The target was a bacterial transcriptional regulator.

Target sequence: MVLTFPIPYSRSSMTTQFVTLEINLQESPAQLLQAIETGLRLSGEPLRWAITDVDLSRQKAIVEAIVIS

Starting nanobody, numbered sequentially along its chain: QVQLQESGGGLVQAGGSLRLSCAASGGTRSIPIMGWFRQAPGKEREFVAASDALFGKTYYADSVRGRFTISRDNAKNTVYLEMNSLKPEDTAVYYCAAIRVITGFGLGEENFDFWGQGTQVTVSS

Predicted complex (target, then binder):
């Protein structure tokens, strides 16, 4: 039996996007992680993300990410 | 590019106090995690204290808890380390360090992106 795994080849079947979100700061790392991942899934499946800035006056984390949609 | 500049090191007698400062420049609105490491001659660099802006918490190595206090001024992107009841064992080069880009929440040395040049603290007996 030969198992063949198609490599994603078509732009229309797998598209990466760069997104920037503002996420409300949370009381714990676990809650913040959940808020980030929840927000990113509105745009696609998160491939990677980082907090690249913090706006303490507005209580926001600035998240830059690559998502697959 | 974030640049960190320490000040306030020097020579002090045992039982004395010093206050270190570290100002961050070249930067973003706030640096999420700023803290201090130290390295004594012939020893590995060790964590001392950190202040996180995300959760408003401070963290201390057991060896300095109760004697050192970290604080920060977010408007100036500056952290301070007030060192009281100093001992000869506290003699080291003290490094300011920062995490600008957060991909996890660890405070291990490997997670700190930016480092100052260090300031010498010498505690004489």
């Amino acid at each position: 039996m030969v198992l063949t795994f198609p490599i994603p080849y078509s732009r229309s079947s797998m598209t990466t996007q760069f997104v920037t979100l503002e996420i409300n700061l949370q009381e714990s790392p676990a809650q913040l992680l959940q808020a980030i991942e929840t927000g990113l899934r509105l745009s696609g499946e998160p491939l990677r993300w980082a907090i690249t800035d913090v706006d303490l006056s507005r209580q926001k984390a600035i998240v830059e990410a690559i998502v697959i949609s | 590019q974030v640049q960190l500049q320490e000040s306030g090191g020097g020579l002090v007698q045992a039982g004395g106090s010093l206050r270190l400062s570290c100002a961050a420049s070249g930067g973003t609105r706030s640096i999420p995690i700023m803290g201090w490491f130290r390295q004594a001659p012939g020893k590995e660099r060790e964590f001392v204290a950190a202040s996180d802006a995300l959760f408003g918490k401070t963290y201390y190595a057991d060896s300095v808890r109760g004697r050192f206090t970290i604080s920060r001024d977010n408007a100036k992107n500056t952290v301070y380390l007030e060192m009281n009841s100093l001992k000869p064992e506290d003699t080291a080069v003290y490094y300011c360090a920062a995490i600008r880009v957060i991909t996890g929440f660890g405070l291990g040395e490997e997670n700190f992106d930016f480092w100052g040049q260090g300031t010498q603290v010498t505690v004489s007996s």

All structures and outcomes were computed rather than measured, with each effect judged by comparing predicted interfaces.

The first variant changed phenylalanine 105 to valine in the binder's CDR3, and was predicted to impair binding. Phe105 had rested against Pro29, in a helix of the target. With valine, the binder could not be placed reliably, so the new contacts were unknown. Plausibly, the short side chain could not replace a broad aromatic face. The starting sequence remained the working design.

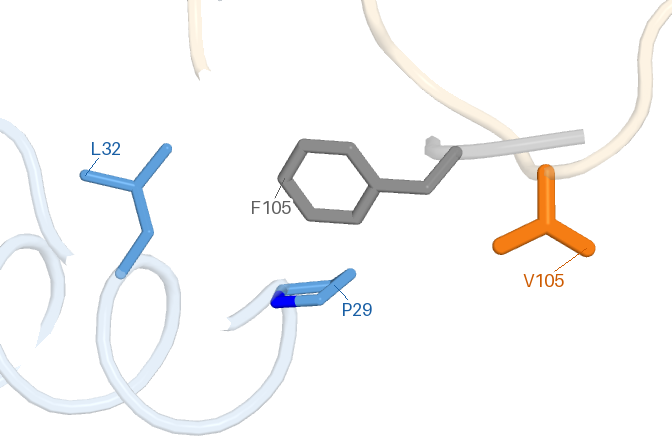
Phenylalanine 105 (gray) to valine (orange), with target Pro29 and Leu32 in blue. Here and below, any dashes link polar atoms that lie close in one sampled model; some don't hold up in repeat predictions, and the text doesn't count them.

Changing alanine 53 to isoleucine in CDR2 gave higher predicted affinity. Alanine had touched target Leu56, whereas isoleucine reached target Val54 as well, suggesting that a larger aliphatic group covered this hydrophobic patch better. Elsewhere, binder Phe105 gained contact with target Ile51, and binder Ser30 stopped packing against target Val54. The replacement was kept.

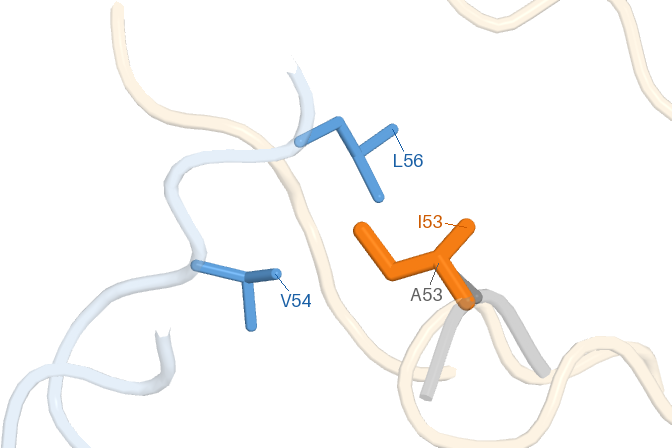
Alanine 53 to isoleucine, with target Val54 and Leu56.

Next came isoleucine 33 to threonine in CDR1, which was predicted to improve binding. Neither side chain made a lasting contact with the target. Binder Leu54 gained contact with target Leu32, while binder Phe55 lost contact with target Gln26. These shifts did not clearly explain the gain, although an indirect effect on loop shape was possible. Thr33 joined the working design.

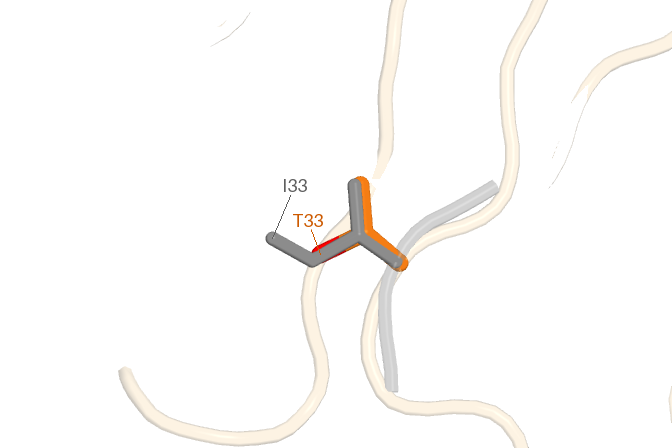
Isoleucine 33 to threonine, with no target residue near enough to show.

With leucine 54 to phenylalanine in CDR2, predicted affinity was far lower. Leucine had nestled against target Leu32 and Ile51, between a helix and a strand, but the variant yielded no dependable arrangement of the complex. Both side chains are hydrophobic, so the likely difficulty was shape: a larger, rigid ring may not have fitted where leucine did. Leu54 stayed.

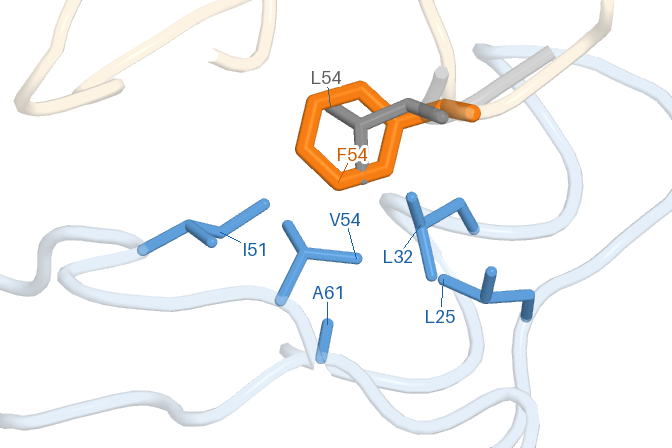
Leucine 54 to phenylalanine, with target Leu25, Leu32, Ile51, Val54 and Ala61.

The replacement of proline 32 to leucine in CDR1 was predicted to improve binding. Proline had met only target Val54, while leucine lay against Ile51, Asp53 and Val54 of the target strand. Its longer reach probably let it cover more of that strand's nonpolar surface. Binder Phe55 also regained target Gln26, though binder Leu54 lost target Leu32 and the binder's framework Asn74 lost target Leu56. The new leucine was carried forward.

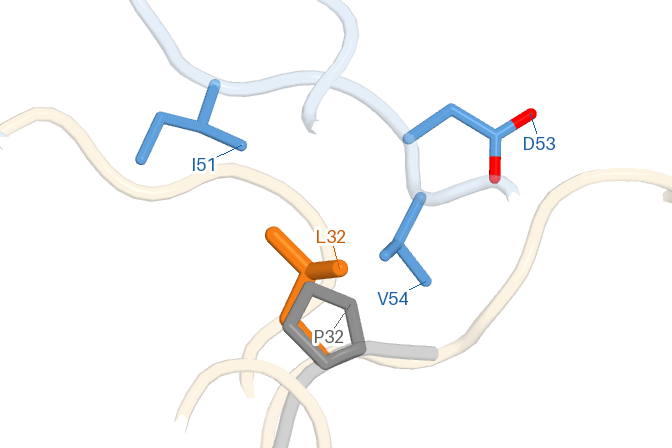
Proline 32 to leucine, with target Ile51, Asp53 and Val54.

In CDR3, changing glycine 104 to serine led to higher predicted affinity. Neither residue engaged the target consistently, so the contacts offered no explanation. Serine allows fewer backbone conformations than glycine and might have steadied the loop beside binder Phe105, but that was only a conjecture. The working design took on Ser104.

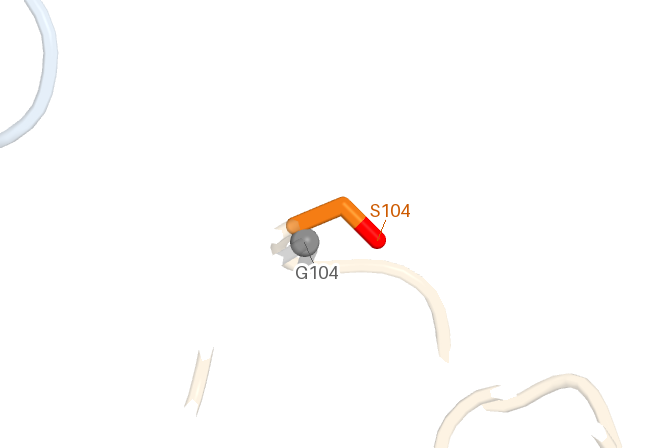
Glycine 104 to serine, with no target residue within drawing distance.

Valine 101 to threonine, also in CDR3, left predicted affinity about the same. Valine had leaned on target Thr52, whereas threonine only grazed target Ala50, Ile51 and Thr52. The hydrogen bond from binder Arg100 to the backbone of target Thr52 disappeared too. Threonine is close to valine in shape, and the lost contacts apparently contributed little. The replacement was not adopted.

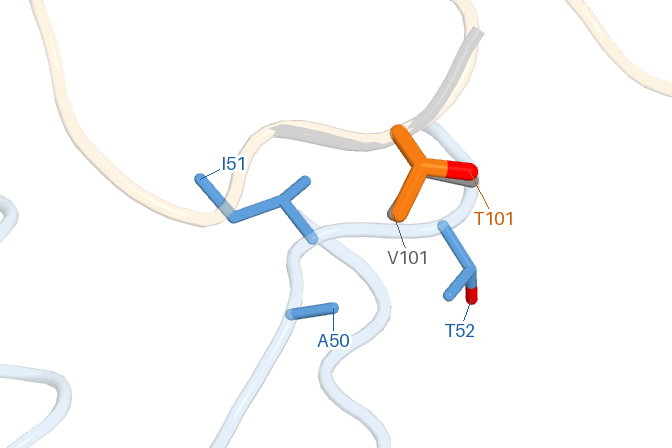
Valine 101 to threonine, with target Ala50, Ile51 and Thr52.

Another variant changed isoleucine 53 to valine in CDR2, with essentially no effect on predicted binding. In the working design, Ile53 sat against target Val54, while the shorter valine made only glancing contact with target Val54 and Leu56. Together with the earlier alanine result, this suggested that a branched aliphatic side chain was useful here, but that its exact length mattered less. Ile53 was retained.

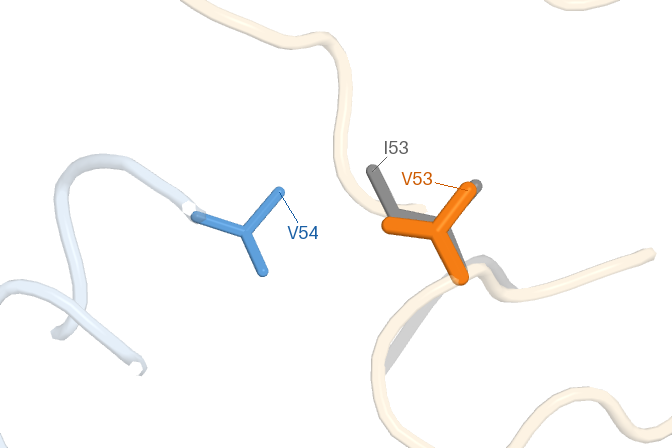
Isoleucine 53 to valine, with target Val54.

Changing the binder's leucine 32 to valine was predicted to impair binding. Leucine had spanned target Ile51, Asp53 and Val54, but valine merely brushed Val54. Binder Leu54 traded target Val54 for target Leu32, and binder Arg100 lost its hydrogen bond to the backbone of target Thr52. Like the original proline, valine is nonpolar but compact, so this position seemed to need reach as well as hydrophobicity. The leucine stayed.

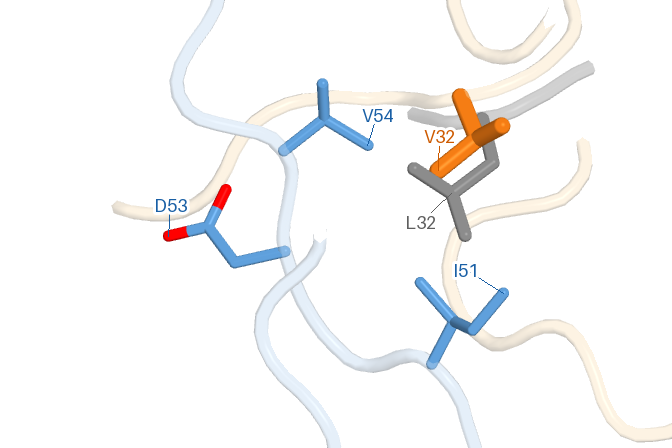
Leucine 32 to valine, with target Ile51, Asp53 and Val54.

For phenylalanine 105 to asparagine in CDR3, predicted affinity was much lower. By now the ring lay against target Pro29, Leu32, Leu33 and Ile51, a hydrophobic surface formed by helix and strand. Asparagine left that surface and only skimmed target Arg48. Binder Leu54, Ile102 and Thr103 also lost their packing with target Val54, Ile51 and Ala50, respectively. Binder Ser104 gained packing and a backbone hydrogen bond with target Trp49, but these did not compensate. As with valine, the result suggested that a large nonpolar group anchored this loop. Phe105 was kept.

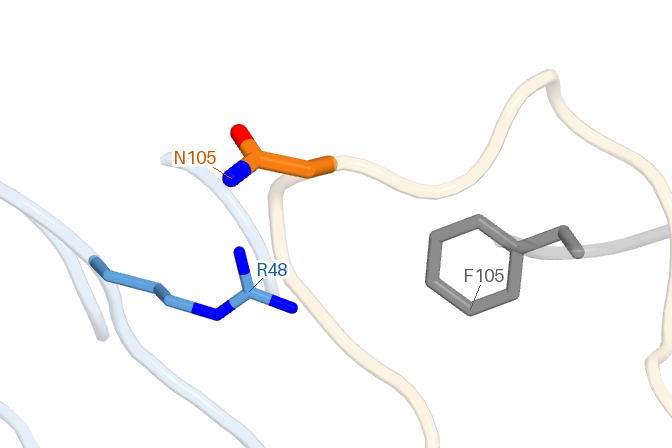
Phenylalanine 105 to asparagine, with the earlier binder overlaid on the new pose and target Arg48 shown.

The CDR3 replacement isoleucine 102 to tryptophan was predicted to impair binding. Isoleucine had packed against target Ile51 and shared a backbone hydrogen bond with it. Tryptophan preserved both and also reached target Leu32, Leu33 and Trp49, while binder Arg29 gained contact with target Thr52. However, binder Phe105 lost target Leu32 and Ile51. The bulky indole probably competed for a surface that Phe105 already covered well, so more contact at one position did not make a better interface. Ile102 remained.

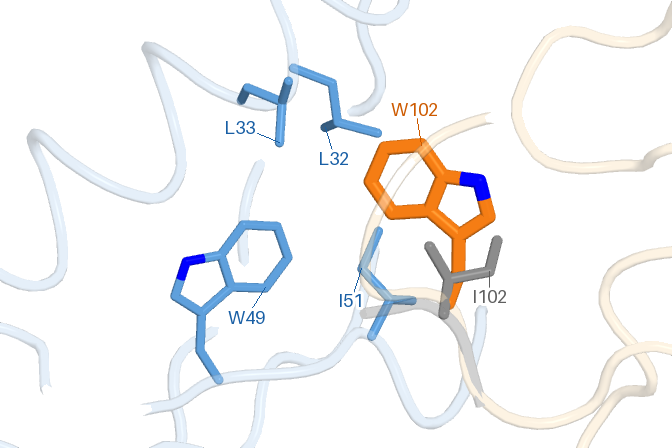
Isoleucine 102 to tryptophan, with target Leu32, Leu33, Trp49 and Ile51.

A variant with arginine 100 to valine in CDR3 had higher predicted affinity. Arginine had donated a hydrogen bond to the backbone of target Thr52, whereas valine made only faint contact with target Ile51 and Thr52. Meanwhile, binder Arg29 settled against Thr52. Removing a long, charged side chain may have made room for Arg29 or eased repulsion between the arginines, though valine's own contacts did not explain the gain. Val100 entered the working design.

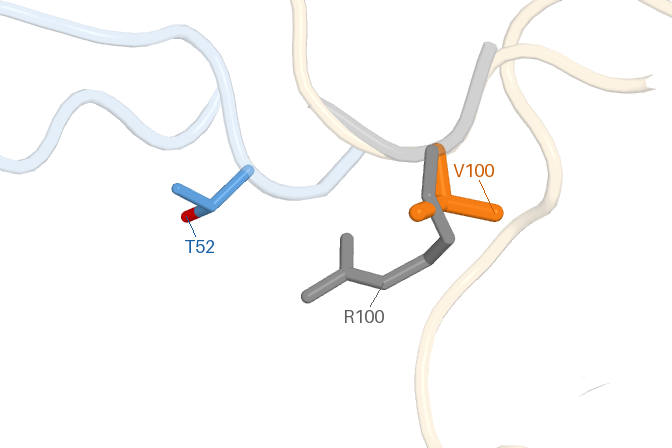
Arginine 100 to valine, with target Thr52.

Changing the binder's leucine 32 to glutamate was predicted to impair binding severely. The packing along target Ile51, Asp53 and Val54 shrank to a light touch on Val54. Binder Leu54 shifted from target Ile51 to target Leu32, binder Phe55 lost target Gln26, and binder Ile53 gained target Leu56. Glutamate has the length, but its charge would be costly to bury on this patch and may have been repelled by target Asp53. The variant was set aside.

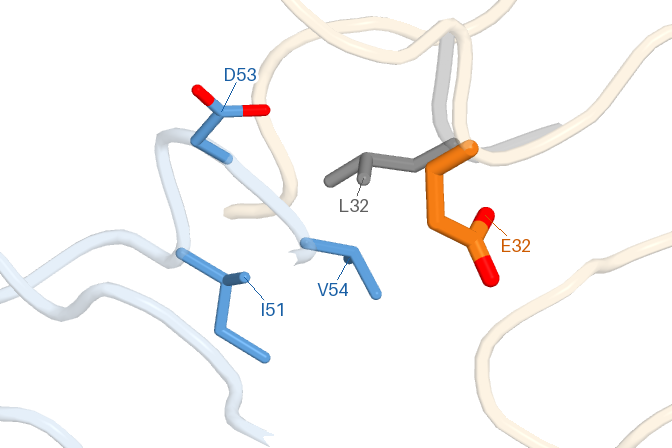
Leucine 32 to glutamate, with target Ile51, Asp53 and Val54.

Valine 101 to threonine was tried again, now beside binder Val100, and predicted affinity was effectively unchanged. Both side chains only brushed target Ala50, Ile51 and Thr52. Binder Arg29 moved its hydrogen bond from the side chain of target Thr52 to its backbone and lost a salt bridge with target Glu64. Position 101 thus appeared indifferent to a methyl or a hydroxyl in either setting. The working design kept Val101.

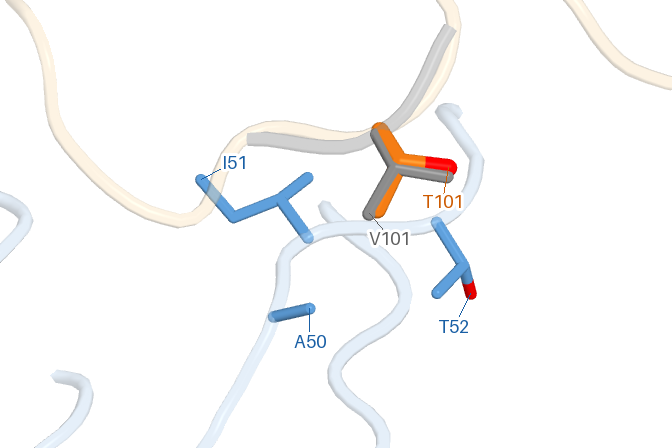
Valine 101 to threonine, shown beside target Ala50, Ile51 and Thr52.

After serine 30 to glycine in CDR1, predicted affinity was lower. Serine had hydrogen-bonded to target Asp53 through both its backbone and its side chain, and also to the backbone of target Val54. Glycine kept only the backbone bond to Asp53. Losing the hydroxyl, perhaps along with added loop flexibility, likely outweighed a new contact between binder Ile53 and target Leu56. Ser30 stayed.

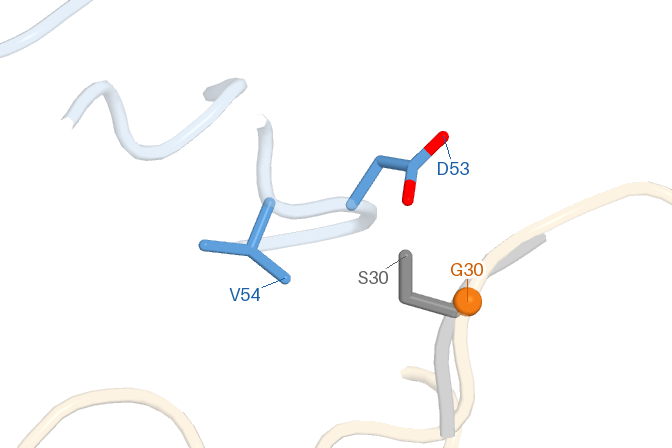
Serine 30 to glycine, with target Asp53 and Val54.

Glycine 56 to arginine in CDR2 was predicted neither to improve nor to impair binding appreciably. Glycine had no persistent target contact, and arginine scarcely reached target Gln59, while binder Ile53 picked up target Leu56. The position probably lay at the rim of the interface, where a long, charged side chain could remain in water. The replacement was not carried forward.

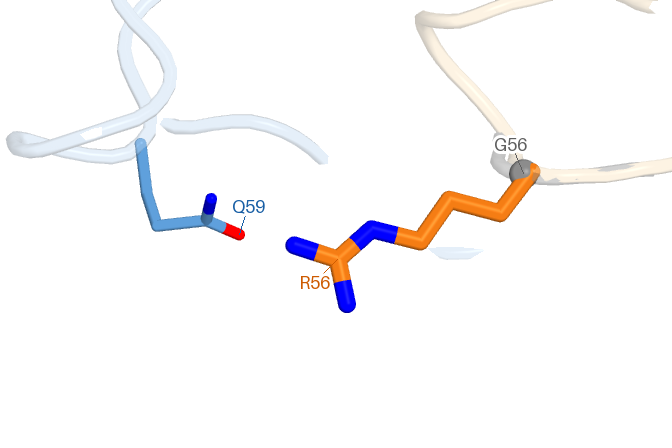
Glycine 56 to arginine, with target Gln59.

The best design overall combined proline 32 to leucine, isoleucine 33 to threonine, alanine 53 to isoleucine, arginine 100 to valine and glycine 104 to serine. Its predicted affinity was far higher than that of the starting nanobody, and its interface was modelled with confidence.

Final sequence: QVQLQESGGGLVQAGGSLRLSCAASGGTRSILTMGWFRQAPGKEREFVAASDILFGKTYYADSVRGRFTISRDNAKNTVYLEMNSLKPEDTAVYYCAAIVVITSFGLGEENFDFWGQGTQVTVSS

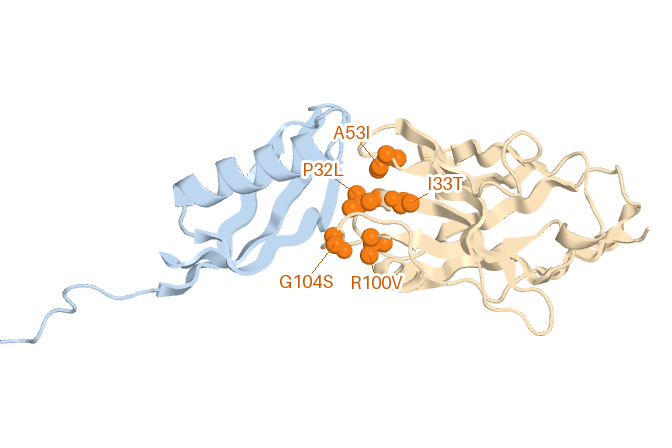
The whole final complex, with the target in pale blue, the binder in pale orange and the side chains that differ from the start as orange spheres.

Taken together, the predictions favored a binder that covered the target's hydrophobic surface from Pro29 and Leu32 on the helix to Ile51 and Val54 on the strand, using well-fitted nonpolar side chains. On the binder, that meant phenylalanine at 105, leucines at 32 and 54, isoleucine at 102, and isoleucine or valine at 53. Hydrogen bonds along the target strand complemented this packing, from the backbone of binder Ile102 to Ile51 and from binder Ser30 to Asp53 and Val54. Binder Phe55 lay over target Gln26 to Pro29 and Leu32, binder Thr103 met target Ala50, and binder Arg29 engaged target Thr52, Asp53 and Glu64, although these positions were never varied. Binder Thr33, Val100 and Ser104 were also favored, probably for indirect reasons, while threonine at 101 and arginine at 56 made little difference.

The predictions disfavored small or polar side chains at binder position 105, short or acidic ones at 32, and loss of the hydroxyl at 30. They also disfavored aromatic bulk at 54 and 102, where fitting alongside neighboring residues appeared to matter more than size.